# Designing a nanobody against Drosophila Whacked

Our target is Whacked (wkd), a TBC1 domain family member from Drosophila melanogaster.

Target sequence: MATAPRSLDTISLCSTVSSCPDRNGFYGGFQRTDKPKEPLSKAQIIAREKKWLYMIDNWSIYMSKNYKKIRDRCRKGIPKSVRPKAWFYLSGAYLLKKKNPNVYNELLEKPGNPTTIEEIKKDKHRQFPFHEMFLDEQKVGQIELFNVLKAYSIYNPKVGFCQAQAPIAAFLLMHLPAEDAFWVFVSVCDVYLQDYFIPGLEVIQNDAGILEGLLKKTCPPVYRHLQKHKVEPLLYMTDWFLCAMTRTLPWETLLRVWDCFLAEGIRVIFKVALVIIGASLSRHKVRKTCTGLCETLAVLRSPEEHIVEEEFIINNMMRLNLRVEDFQIEHTRQKARRAKQKAQQEAESSGSGNGHRRNMPTL

Starting nanobody, numbered sequentially rather than by an antibody scheme: QVQLQESGGGLVQPGGSLRLSCAASGFTFSEYWMSWVRQAPGEGREWVSSIRGSGGSTYYADSVKGRFTIARDNVKNTLYLLMDSLKSDDTAVYYCAKDSEYFLGDFDYWGQGTQVTVSS

Co-folded model of the target and the binder:
């Protein structure tokens, strides 16, 4: 069920309820914002715009010698007027386009795989939450969406087309001209979400395990609740990760998360997911009402409005006590777990296998 | 009206096999994720497996990986669960569930279920 749009000016944060939670917990571990953030003045906006334009004009120097400044400015939020150009540079798409000046147009002239083309046509006509948020250029946007997805399917035939890609492409087209959006899309699919869309979906399954391990560290009572009710992480995180939150977050929050995501990579998606899971299930009273699988999933699928607000998400993801090493530890654990599962699966197949069943496609 | 009808359950011995089927109608079957969910006596519901509308992607709970195979026939509007190497812990009512177009775990429509009993 879609929720009503929110305004920062109307946010009644839970300031009346708590002294802050202790430093581990949320009550937690997730702190609510007591007051709405003051809007920036016109002069403050102009000053930030000038700093961003200067960084863009000197991009290679900033990326090589002062990446922390790029990251910190992304965390503050990229001014609306410069955000499309900033995303083009943050993603590395400017280099891809420069190195491939005719490739997008050449791809558009090719016919494409007929089966893939039909999948794209069906999916672009289905509802996207963001499509209804945009102006009358929706028909032009549909043509451009088809073109970007077709071009990508030819560009990377190992992937072809995955339904989760359509909301990402549509989101980029709302900010950038079609060819620029295409190269940002290539970067997101092939670098940021590397191998997420390859048949078999091994990477998203591994990342589901990493998320679960990080939840155990950051929100142990919530982790235990999910274990008790056998709520597997793929059931709630798959769309969050495959679509890079484009189908999950309200508009203003999504923009801010993407400002961080394009600077810092997939770890931002993990952190946002942890905030949503932890905040949604942190209260014991809420967990008590989640008596089984479906009740728990319903809460995670429809988080309370304050949880997905811009400042709540950004502030709490930065407050998570997670370091690069924490991700590395979980990655190593999941690699070992998968190796063990693969060995057990092979042993069971050799003992009782009917090969036809094992060869059913996963695509 | 969405309708889901499971069949293929029964009594089997440990190590045996069964194939469950779910006939679907009332929606464009090929556009939706479909799932199997089971419920053992006295326990909550447990997700078993899901398959994307196109059939291109499958997911399995850890407890069944390597033993169960989910499949779909979008021409016949039928979902399948092939269960091999059955264990007593697999005893449950198995439900076919229509999931959403994009999300796993929505489970908005369910069949009546089919009983699978694994006992020696």
């Amino acid at each position: 069920m879609a929720t009503a749009p929110r305004s920062l000016d109307t946010i009644s944060l839970c300031s009346t309820v708590s002294s802050c939670p202790d430093r581990n917990g949320f009550y937690g571990g997730f702190q609510r914002t007591d007051k709405p953030k003051e809007p920036l003045s016109k002069a403050q906006i102009i000053a930030r715009e000038k700093k961003w334009l200067y960084m863009i004009d000197n991009w290679s120097i900033y990326m090589s010698k002062n990446y922390k400044k790029i990251r910190d400015r992304c965390r503050k939020g990229i001014p609306k007027s410069v955000r499309p150009k900033a995303w083009f540079y943050l993603s590395g798409a400017y280099l891809l386009k420069k190195k491939n000046p005719n490739v997008y147009n050449e791809l558009l002239e090719k016919p494409g795989n007929p089966t893939t083309i039909e999948e794209i046509k069906k999916d672009k006509h289905r509802q996207f939450p963001f499509h209804e948020m945009f102006l009358d250029e929706q028909k032009v946007g549909q043509i451009e969406l088809f073109n970007v997805l077709k071009a990508y399917s030819i560009y990377n035939p190992k992937v072809g087309f995955c339904q989760a890609q359509a909301p990402i492409a549509a989101f980029l087209l709302m900010h950038l001209p079609a060819e620029d959006a295409f190269w940002v899309f290539v970067s997101v699919c092939d670098v940021y979400l590397q191998d997420y869309f390859i048949p078999g979906l091994e990477v998203i399954q591994n990342d589901a395990g990493i998320l679960e391990g990080l939840l155990k560290k950051t929100c142990p009572p919530v982790y235990r609740h999910l274990q008790k009710h056998k709520v597997e992480p793929l059931l709630y995180m798959t769309d969050w990760f495959l679509c890079a939150m484009t189908r999950t977050l309200p508009w203003e929050t999504l923009l801010r998360v993407w400002d961080c995501f394009l600077a810092e990579g997939i770890r931002v998606i993990f952190k946002v997911a942890l905030v949503i899971i932890g905040a949604s299930l942190s209260r014991h009273k809420v967990r008590k009402t989640c008596t089984g699988l479906c009740e728990t999933l319903a809460v995670l699928r429809s988080p309370e409005e304050h949880i997905v607000e811009e400042e709540f998400i950004i502030n709490n993801m930065m407050r998570l006590n997670l370091r690069v090493e924490d991700f590395q530890i979980e990655h190593t654990r999941q690699k070992a777990r998968r190796a063990k599962q693969k060995a057990q699966q092979e042993a069971e197949s050799s003992g009782s296998g009917n090969g036809h069943r094992r060869n059913m496609p996963t695509l | 009206q969405v309708q889901l009808q499971e069949s293929g359950g029964g009594l089997v011995q440990p190590g045996g096999s069964l194939r469950l089927s779910c006939a679907a109608s009332g929606f464009t079957f090929s556009e939706y994720w479909m799932s199997w969910v089971r419920q053992a006596p006295g326990e909550g519901r447990e997700w078993v497996s899901s398959i994307r509308g196109s059939g291109g992607s499958t997911y399995y709970a850890d407890s069944v990986k390597g033993r169960f195979t989910i499949a779909r026939d979008n021409v016949k509007n039928t979902l399948y669960l092939l269960m091999d190497s059955l264990k007593s812990d697999d005893t449950a009512v198995y439900y076919c569930a229509k999931d959403s177009e994009y999300f796993l775990g929505d489970f908005d429509y369910w069949g009546q279920g089919t009983q699978v009993t694994v006992s020696s």

Nothing here is measured in a laboratory: every structure and every effect on binding is a computational prediction.

## Round 1: G105→W

We begin in the binder's CDR3 loop, where G105→W trades the smallest residue for the largest. The starting nanobody cannot be placed reliably on the target, so G105 has no contacts we can trust.

Predicted binding is just as poor as before, and the starting design remains our baseline, the best design so far. The variant finds no convincing position either. Extra aromatic surface here is apparently not enough to anchor it.

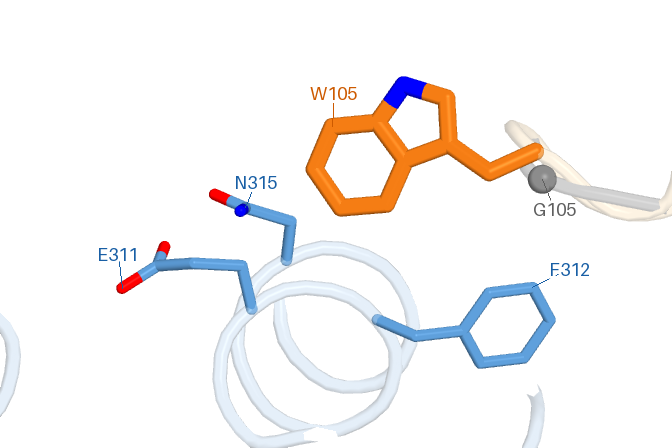
G105→W near target E311, F312 and N315, with the old binder overlaid on the new pose, the old side chain gray, the new one orange and target residues blue. Here and below, any dashes link polar atoms that lie close in one sampled model; the description keeps to bonds found in a majority of the models.

## Round 2: D62→K

Now we move to the binder's framework and reverse a charge with D62→K. Again, the old residue has no dependable partners.

The result is a large predicted gain, and this becomes the baseline. The nanobody now has a defined position. Its K62 forms a salt bridge with target E212, rests against target E232 and makes a backbone hydrogen bond with it.

Why might one residue matter so much? An aspartate here would face two glutamates, so lysine probably turns repulsion into attraction. The target's positive R337 is also close, but seems not to cancel the benefit.

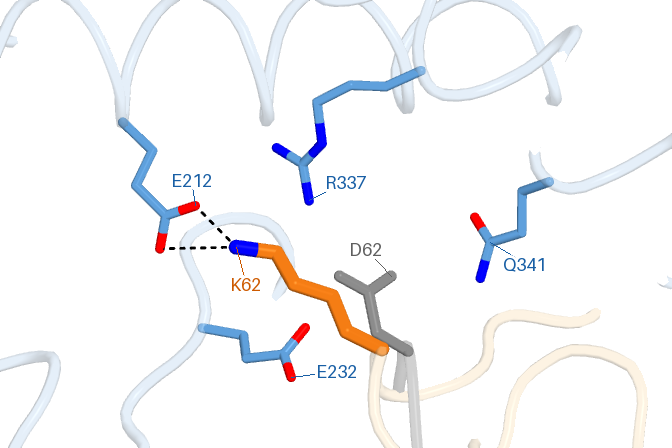
D62→K with target E212, E232, R337 and Q341.

## Round 3: F103→Y

Back in CDR3, F103 lies against target D239. The substitution F103→Y adds a hydroxyl to that ring.

In silico, the two designs perform about equally, so we keep F103. The tyrosine still touches D239, without a new hydrogen bond. Nearby, a backbone hydrogen bond to target R301 shifts from binder G105 to L104, which looks like an even trade.

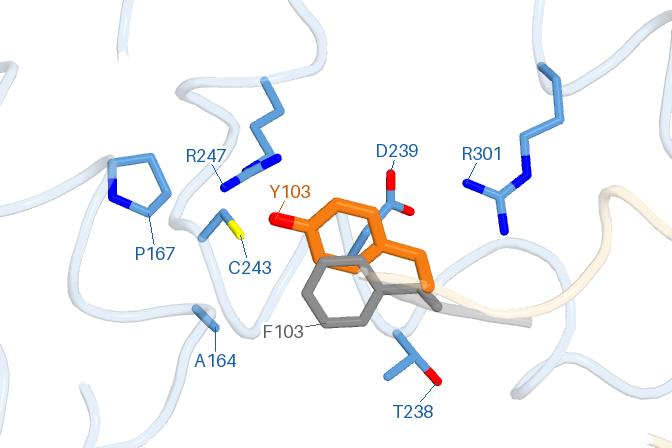
F103→Y among target residues including T238, D239, R247 and R301.

## Round 4: Y59→W

Consider Y59 in the binder's CDR2. It sits against target L201, I204, Q205 and L234, and hydrogen-bonds to the backbone of L201. Y59→W enlarges the ring system and removes the hydroxyl.

Predicted binding hardly moves, and the baseline stands. Tryptophan keeps those neighbors and reaches target T238, but the bond to L201 disappears, as does one between binder K65 and target Q205. Broader packing may be offsetting the lost polar contacts.

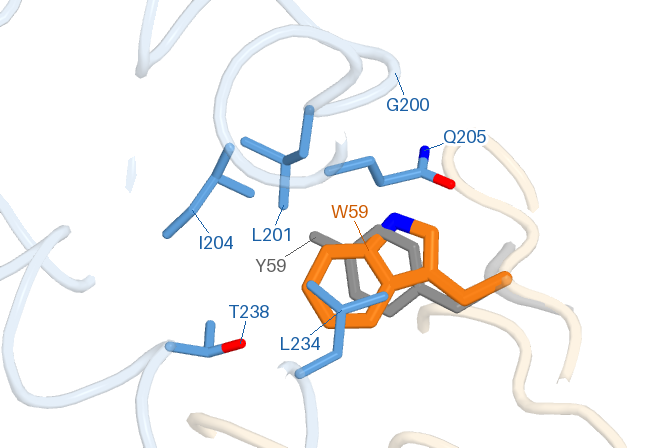
Y59→W beside target L201, I204, Q205, L234 and T238.

## Round 5: Y59→I + Y102→E + F103→K

Here three aromatic residues change together: Y59→I + Y102→E + F103→K. Binder Y59 occupies the patch we just saw, and F103 touches target D239. Y102, in CDR3, lies against target R126, Q163 and R247 and hydrogen-bonds to R126.

This combination is a poorer predicted binder, and we set it aside. I59 retains target Q205 and L234 but loses L201 and I204. E102 makes salt bridges with R126 and R247, while also approaching the negative target D123. K103 leaves D239 for target M1 and the positive R301.

Notice that new salt bridges do not guarantee a gain. Thinner packing at position 59 is a plausible cost, but we cannot separate the three substitutions.

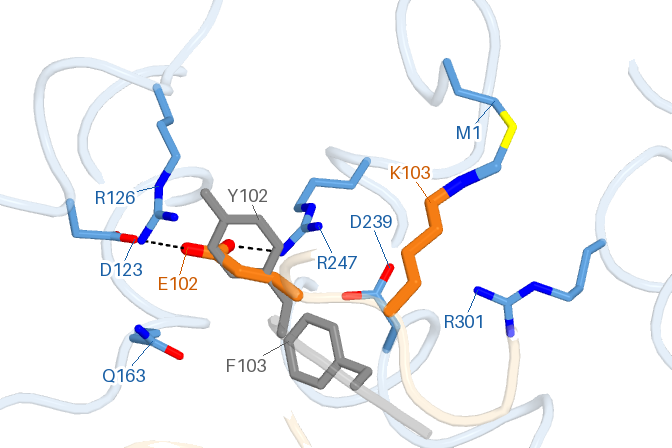
Y102→E + F103→K with target residues including D123, R126, D239, R247 and R301.

## Round 6: E101→Y + Y102→E + F103→Y

Next come three neighbors in CDR3: E101→Y + Y102→E + F103→Y. Binder E101 only grazes target R126, while Y102 contacts R126, Q163 and R247, and F103 meets D239.

We get a slight predicted gain, and all three substitutions enter the baseline. Y101 leans on target R126 and hydrogen-bonds to both D123 and R126. E102 gives up the old ring's contacts and makes a backbone hydrogen bond with R247. Y103 stays on D239, and binder L104 gains a backbone hydrogen bond to target R301.

The new tyrosine at 101 is an appealing explanation, since it takes over the contact with R126, although it is never tested alone.

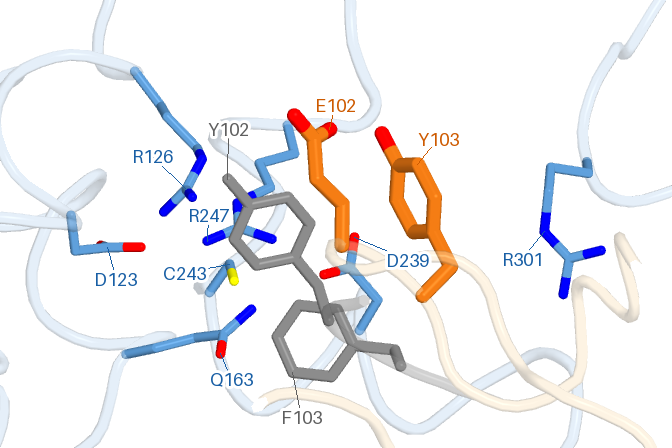
Y102→E + F103→Y with target residues including R126, Q163, D239 and R247.

## Round 7: E102→F

What happens if position 102 gets a ring back? E102→F replaces a binder residue whose only steady contact is its backbone hydrogen bond with target R247.

There is no appreciable predicted gain or loss, so E102 stays. The phenylalanine settles against target R126 and R247, and binder R52 gains a hydrogen bond to target Q163. However, binder Y101 loses its hydrogen bond to R126. Perhaps the neighboring rings compete for that arginine.

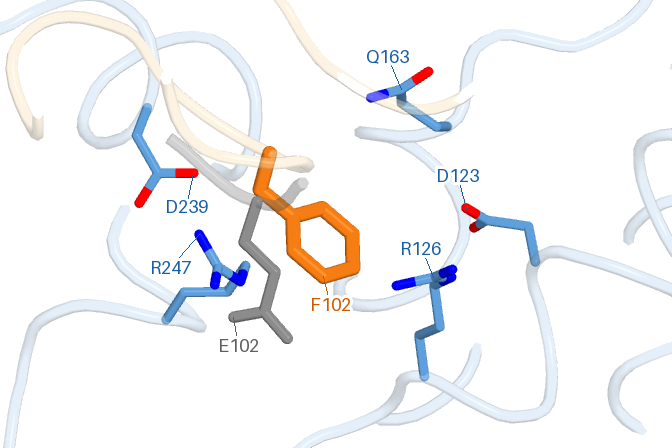
E102→F with target D123, R126, Q163, D239 and R247.

## Round 8: Y59→W

Y59→W returns, this time alongside the revised CDR3. The binder's tyrosine still touches target L201, I204, Q205 and L234, with its hydrogen bond to the L201 backbone.

The variant roughly matches the baseline in silico and is not carried forward. As before, tryptophan adds target T238, while the bond to L201 and the one from binder K65 to target Q205 are lost. Elsewhere, binder R45 and W47 engage target L293, but binder E46 loses its salt bridge with target K230. The patch seems to accommodate a bigger ring without rewarding it.

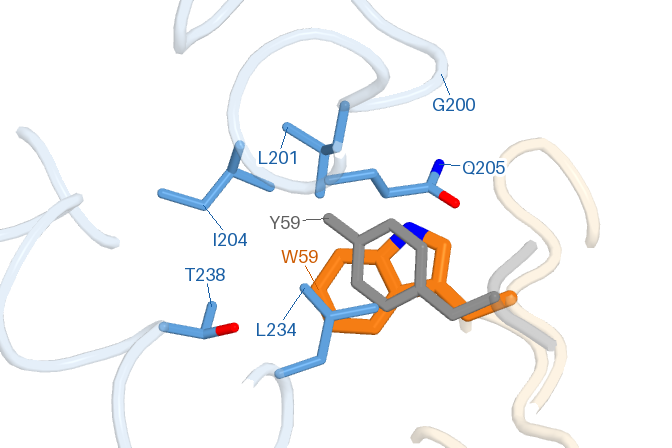
Y59→W surrounded by target G200, L201, I204, Q205, L234 and T238.

## Round 9: E102→F + Y103→R

Now take the CDR3 pair E102→F + Y103→R. In the baseline, E102 has its backbone hydrogen bond with target R247, and Y103 rests on target D239.

Predicted binding is stronger, and the pair joins the baseline. F102 lies against target R126, Q127 and R247, while R103 touches both D239 and R301. Binder Y101 again loses its hydrogen bond to R126.

Remember that E102→F alone makes little difference. That points to R103, either by itself or together with F102. A long, positive side chain may suit the acidic D239, but no salt bridge appears and R301 carries the same charge, so the contacts explain this only partly.

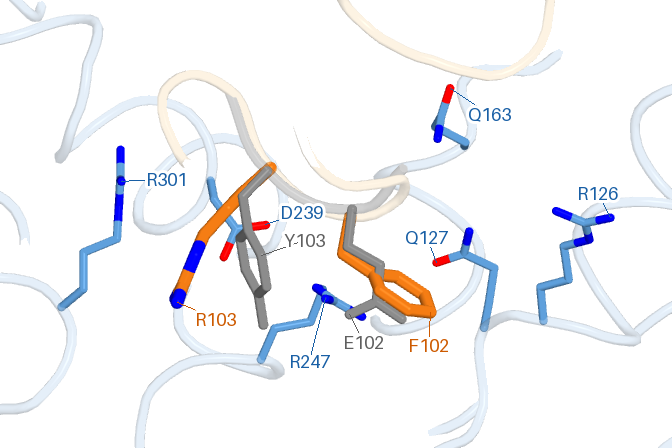
E102→F + Y103→R with target R126, Q127, Q163, D239, R247 and R301.

## Round 10: Y59→S + G105→Q + F107→V

This round spans CDR2 and CDR3 with Y59→S + G105→Q + F107→V. Binder Y59 hydrogen-bonds to target L201 and touches I204, Q205 and L234. G105 makes a backbone hydrogen bond with target R301, and F107 sits against target L293.

The predicted loss is large, and the baseline is unchanged. The nanobody no longer has a reliable placement, so we have no new contacts to read. Shrinking two aromatic residues probably removes useful packing, and glutamine may disturb a loop shape that glycine permits. Any or all of these could be responsible.

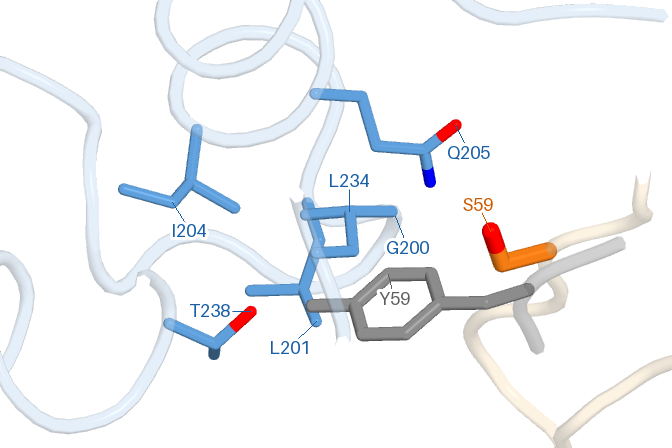
Y59→S with target residues including L201, I204, Q205 and L234.

## Round 11: L104→F

L104, in the binder's CDR3, contributes a backbone hydrogen bond to target R301 but no steady side-chain packing. L104→F puts a ring there.

This design slightly outperforms the baseline in silico and replaces it. F104 preserves the bond and reaches target L234, L235 and T238, a largely nonpolar helical surface that the bigger side chain probably covers better. Elsewhere, binder E43 gains a salt bridge with target K230, while binder R52 loses contact with target L201 and binder S57 loses its hydrogen bond to target G200.

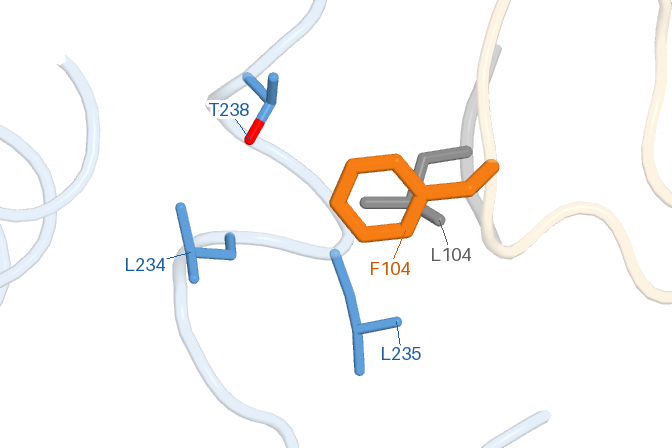
L104→F beside target L234, L235 and T238.

## Round 12: Y59→F + K98→R + F102→L

We turn to Y59→F + K98→R + F102→L. Binder Y59 has its usual hydrogen bond and patch, now including target T238. In CDR3, K98 has no lasting target partner, and F102 touches target R126 and R247.

Predicted binding is about the same, so none of these is kept. F59 holds the whole patch without a hydroxyl, suggesting that the ring matters more than the hydrogen bond. R98 finds no steady partner either, and L102 contacts target Q163 and R247.

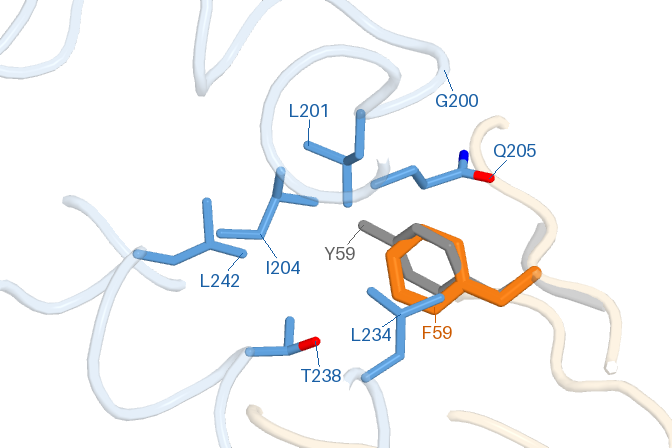
Y59→F with target residues including L201, I204, Q205, L234 and T238.

## Round 13: T58→L

In the binder's CDR2, T58 just brushes target Q205. T58→L makes it larger and nonpolar.

The variant is neither a better nor a poorer predicted binder, and we retain threonine. L58 makes no persistent contact, so its hydrophobic surface presumably has nothing on the target to cover. New contacts elsewhere, near the ends of the target chain, bring no evident benefit.

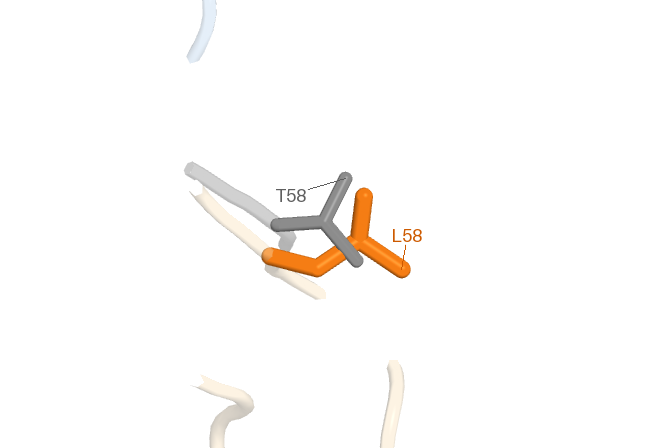
T58→L, with no target residue near enough to be drawn.

## Round 14: Y59→F + S100→G + F102→W

Here we have Y59→F + S100→G + F102→W. Binder Y59 sits on its patch around target L201 and L234. In CDR3, S100 has no steady contact, and F102 rests against target R126 and R247.

The prediction is essentially unchanged, and so the baseline holds. W102 spreads across target D123, R126, Q127, Q163, P167 and R247, while G100 stays unengaged. F59 loses the hydrogen bond to L201 and its contacts with I204 and T238. Gains in one loop may be balancing losses in the other.

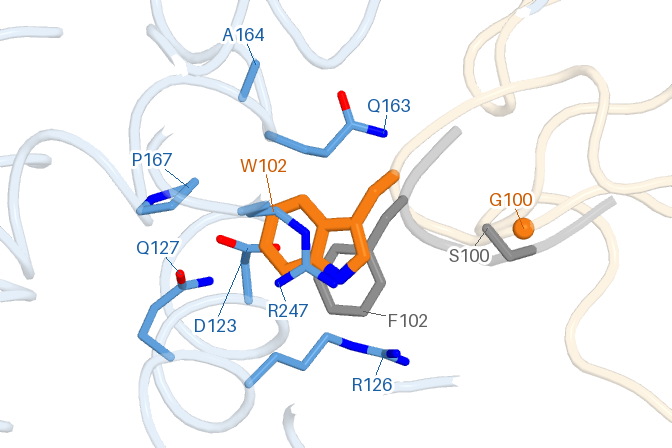
S100→G + F102→W with target residues including D123, R126, Q127, Q163 and R247.

## What the predictions favor

The best design overall comes from round 11 and carries D62→K + E101→Y + Y102→F + F103→R + L104→F. It is a far better predicted binder than the start, with a confidently modelled interface.

Final sequence: QVQLQESGGGLVQPGGSLRLSCAASGFTFSEYWMSWVRQAPGEGREWVSSIRGSGGSTYYAKSVKGRFTIARDNVKNTLYLLMDSLKSDDTAVYYCAKDSYFRFGDFDYWGQGTQVTVSS

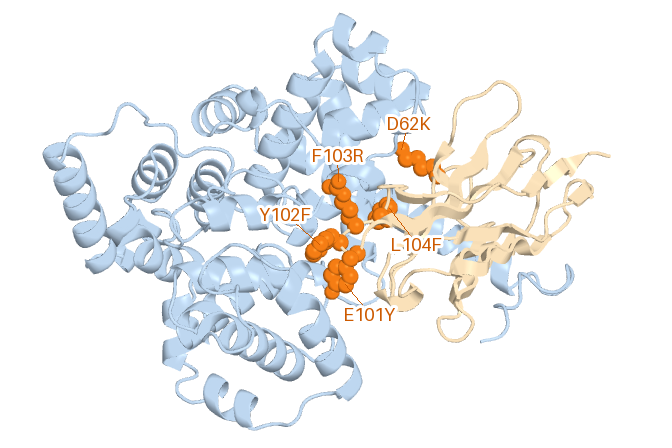
The final complex, with the target pale blue, the binder pale orange and side chains that differ from the start as orange spheres.

So what does this target want? Above all, the predictions favor lysine at binder position 62, facing target E212 and E232. Other framework residues take part too, with binder E43 and E46 pairing with target K230.

They also favor aromatic rings around target L201, L234 and T238. Tyrosine, tryptophan and phenylalanine all appear acceptable at binder position 59, and phenylalanine has a slight edge over leucine at 104.

In the rest of CDR3, the favored combination places Y101 against target D123 and R126, F102 against R126 and R247, and R103 against D239, although position 102 tolerates varied side chains. Target R301 is held by backbone hydrogen bonds from binder F104 and G105 and a salt bridge from D106, while binder F107 covers target L293.

The predictions argue against aspartate at 62. Less firmly, because the evidence comes from combined substitutions, they argue against removing the rings at 59 and 107 or replacing G105. And they show no reward for extra bulk at 58 or 98, where the side chains find no steady partner on the target.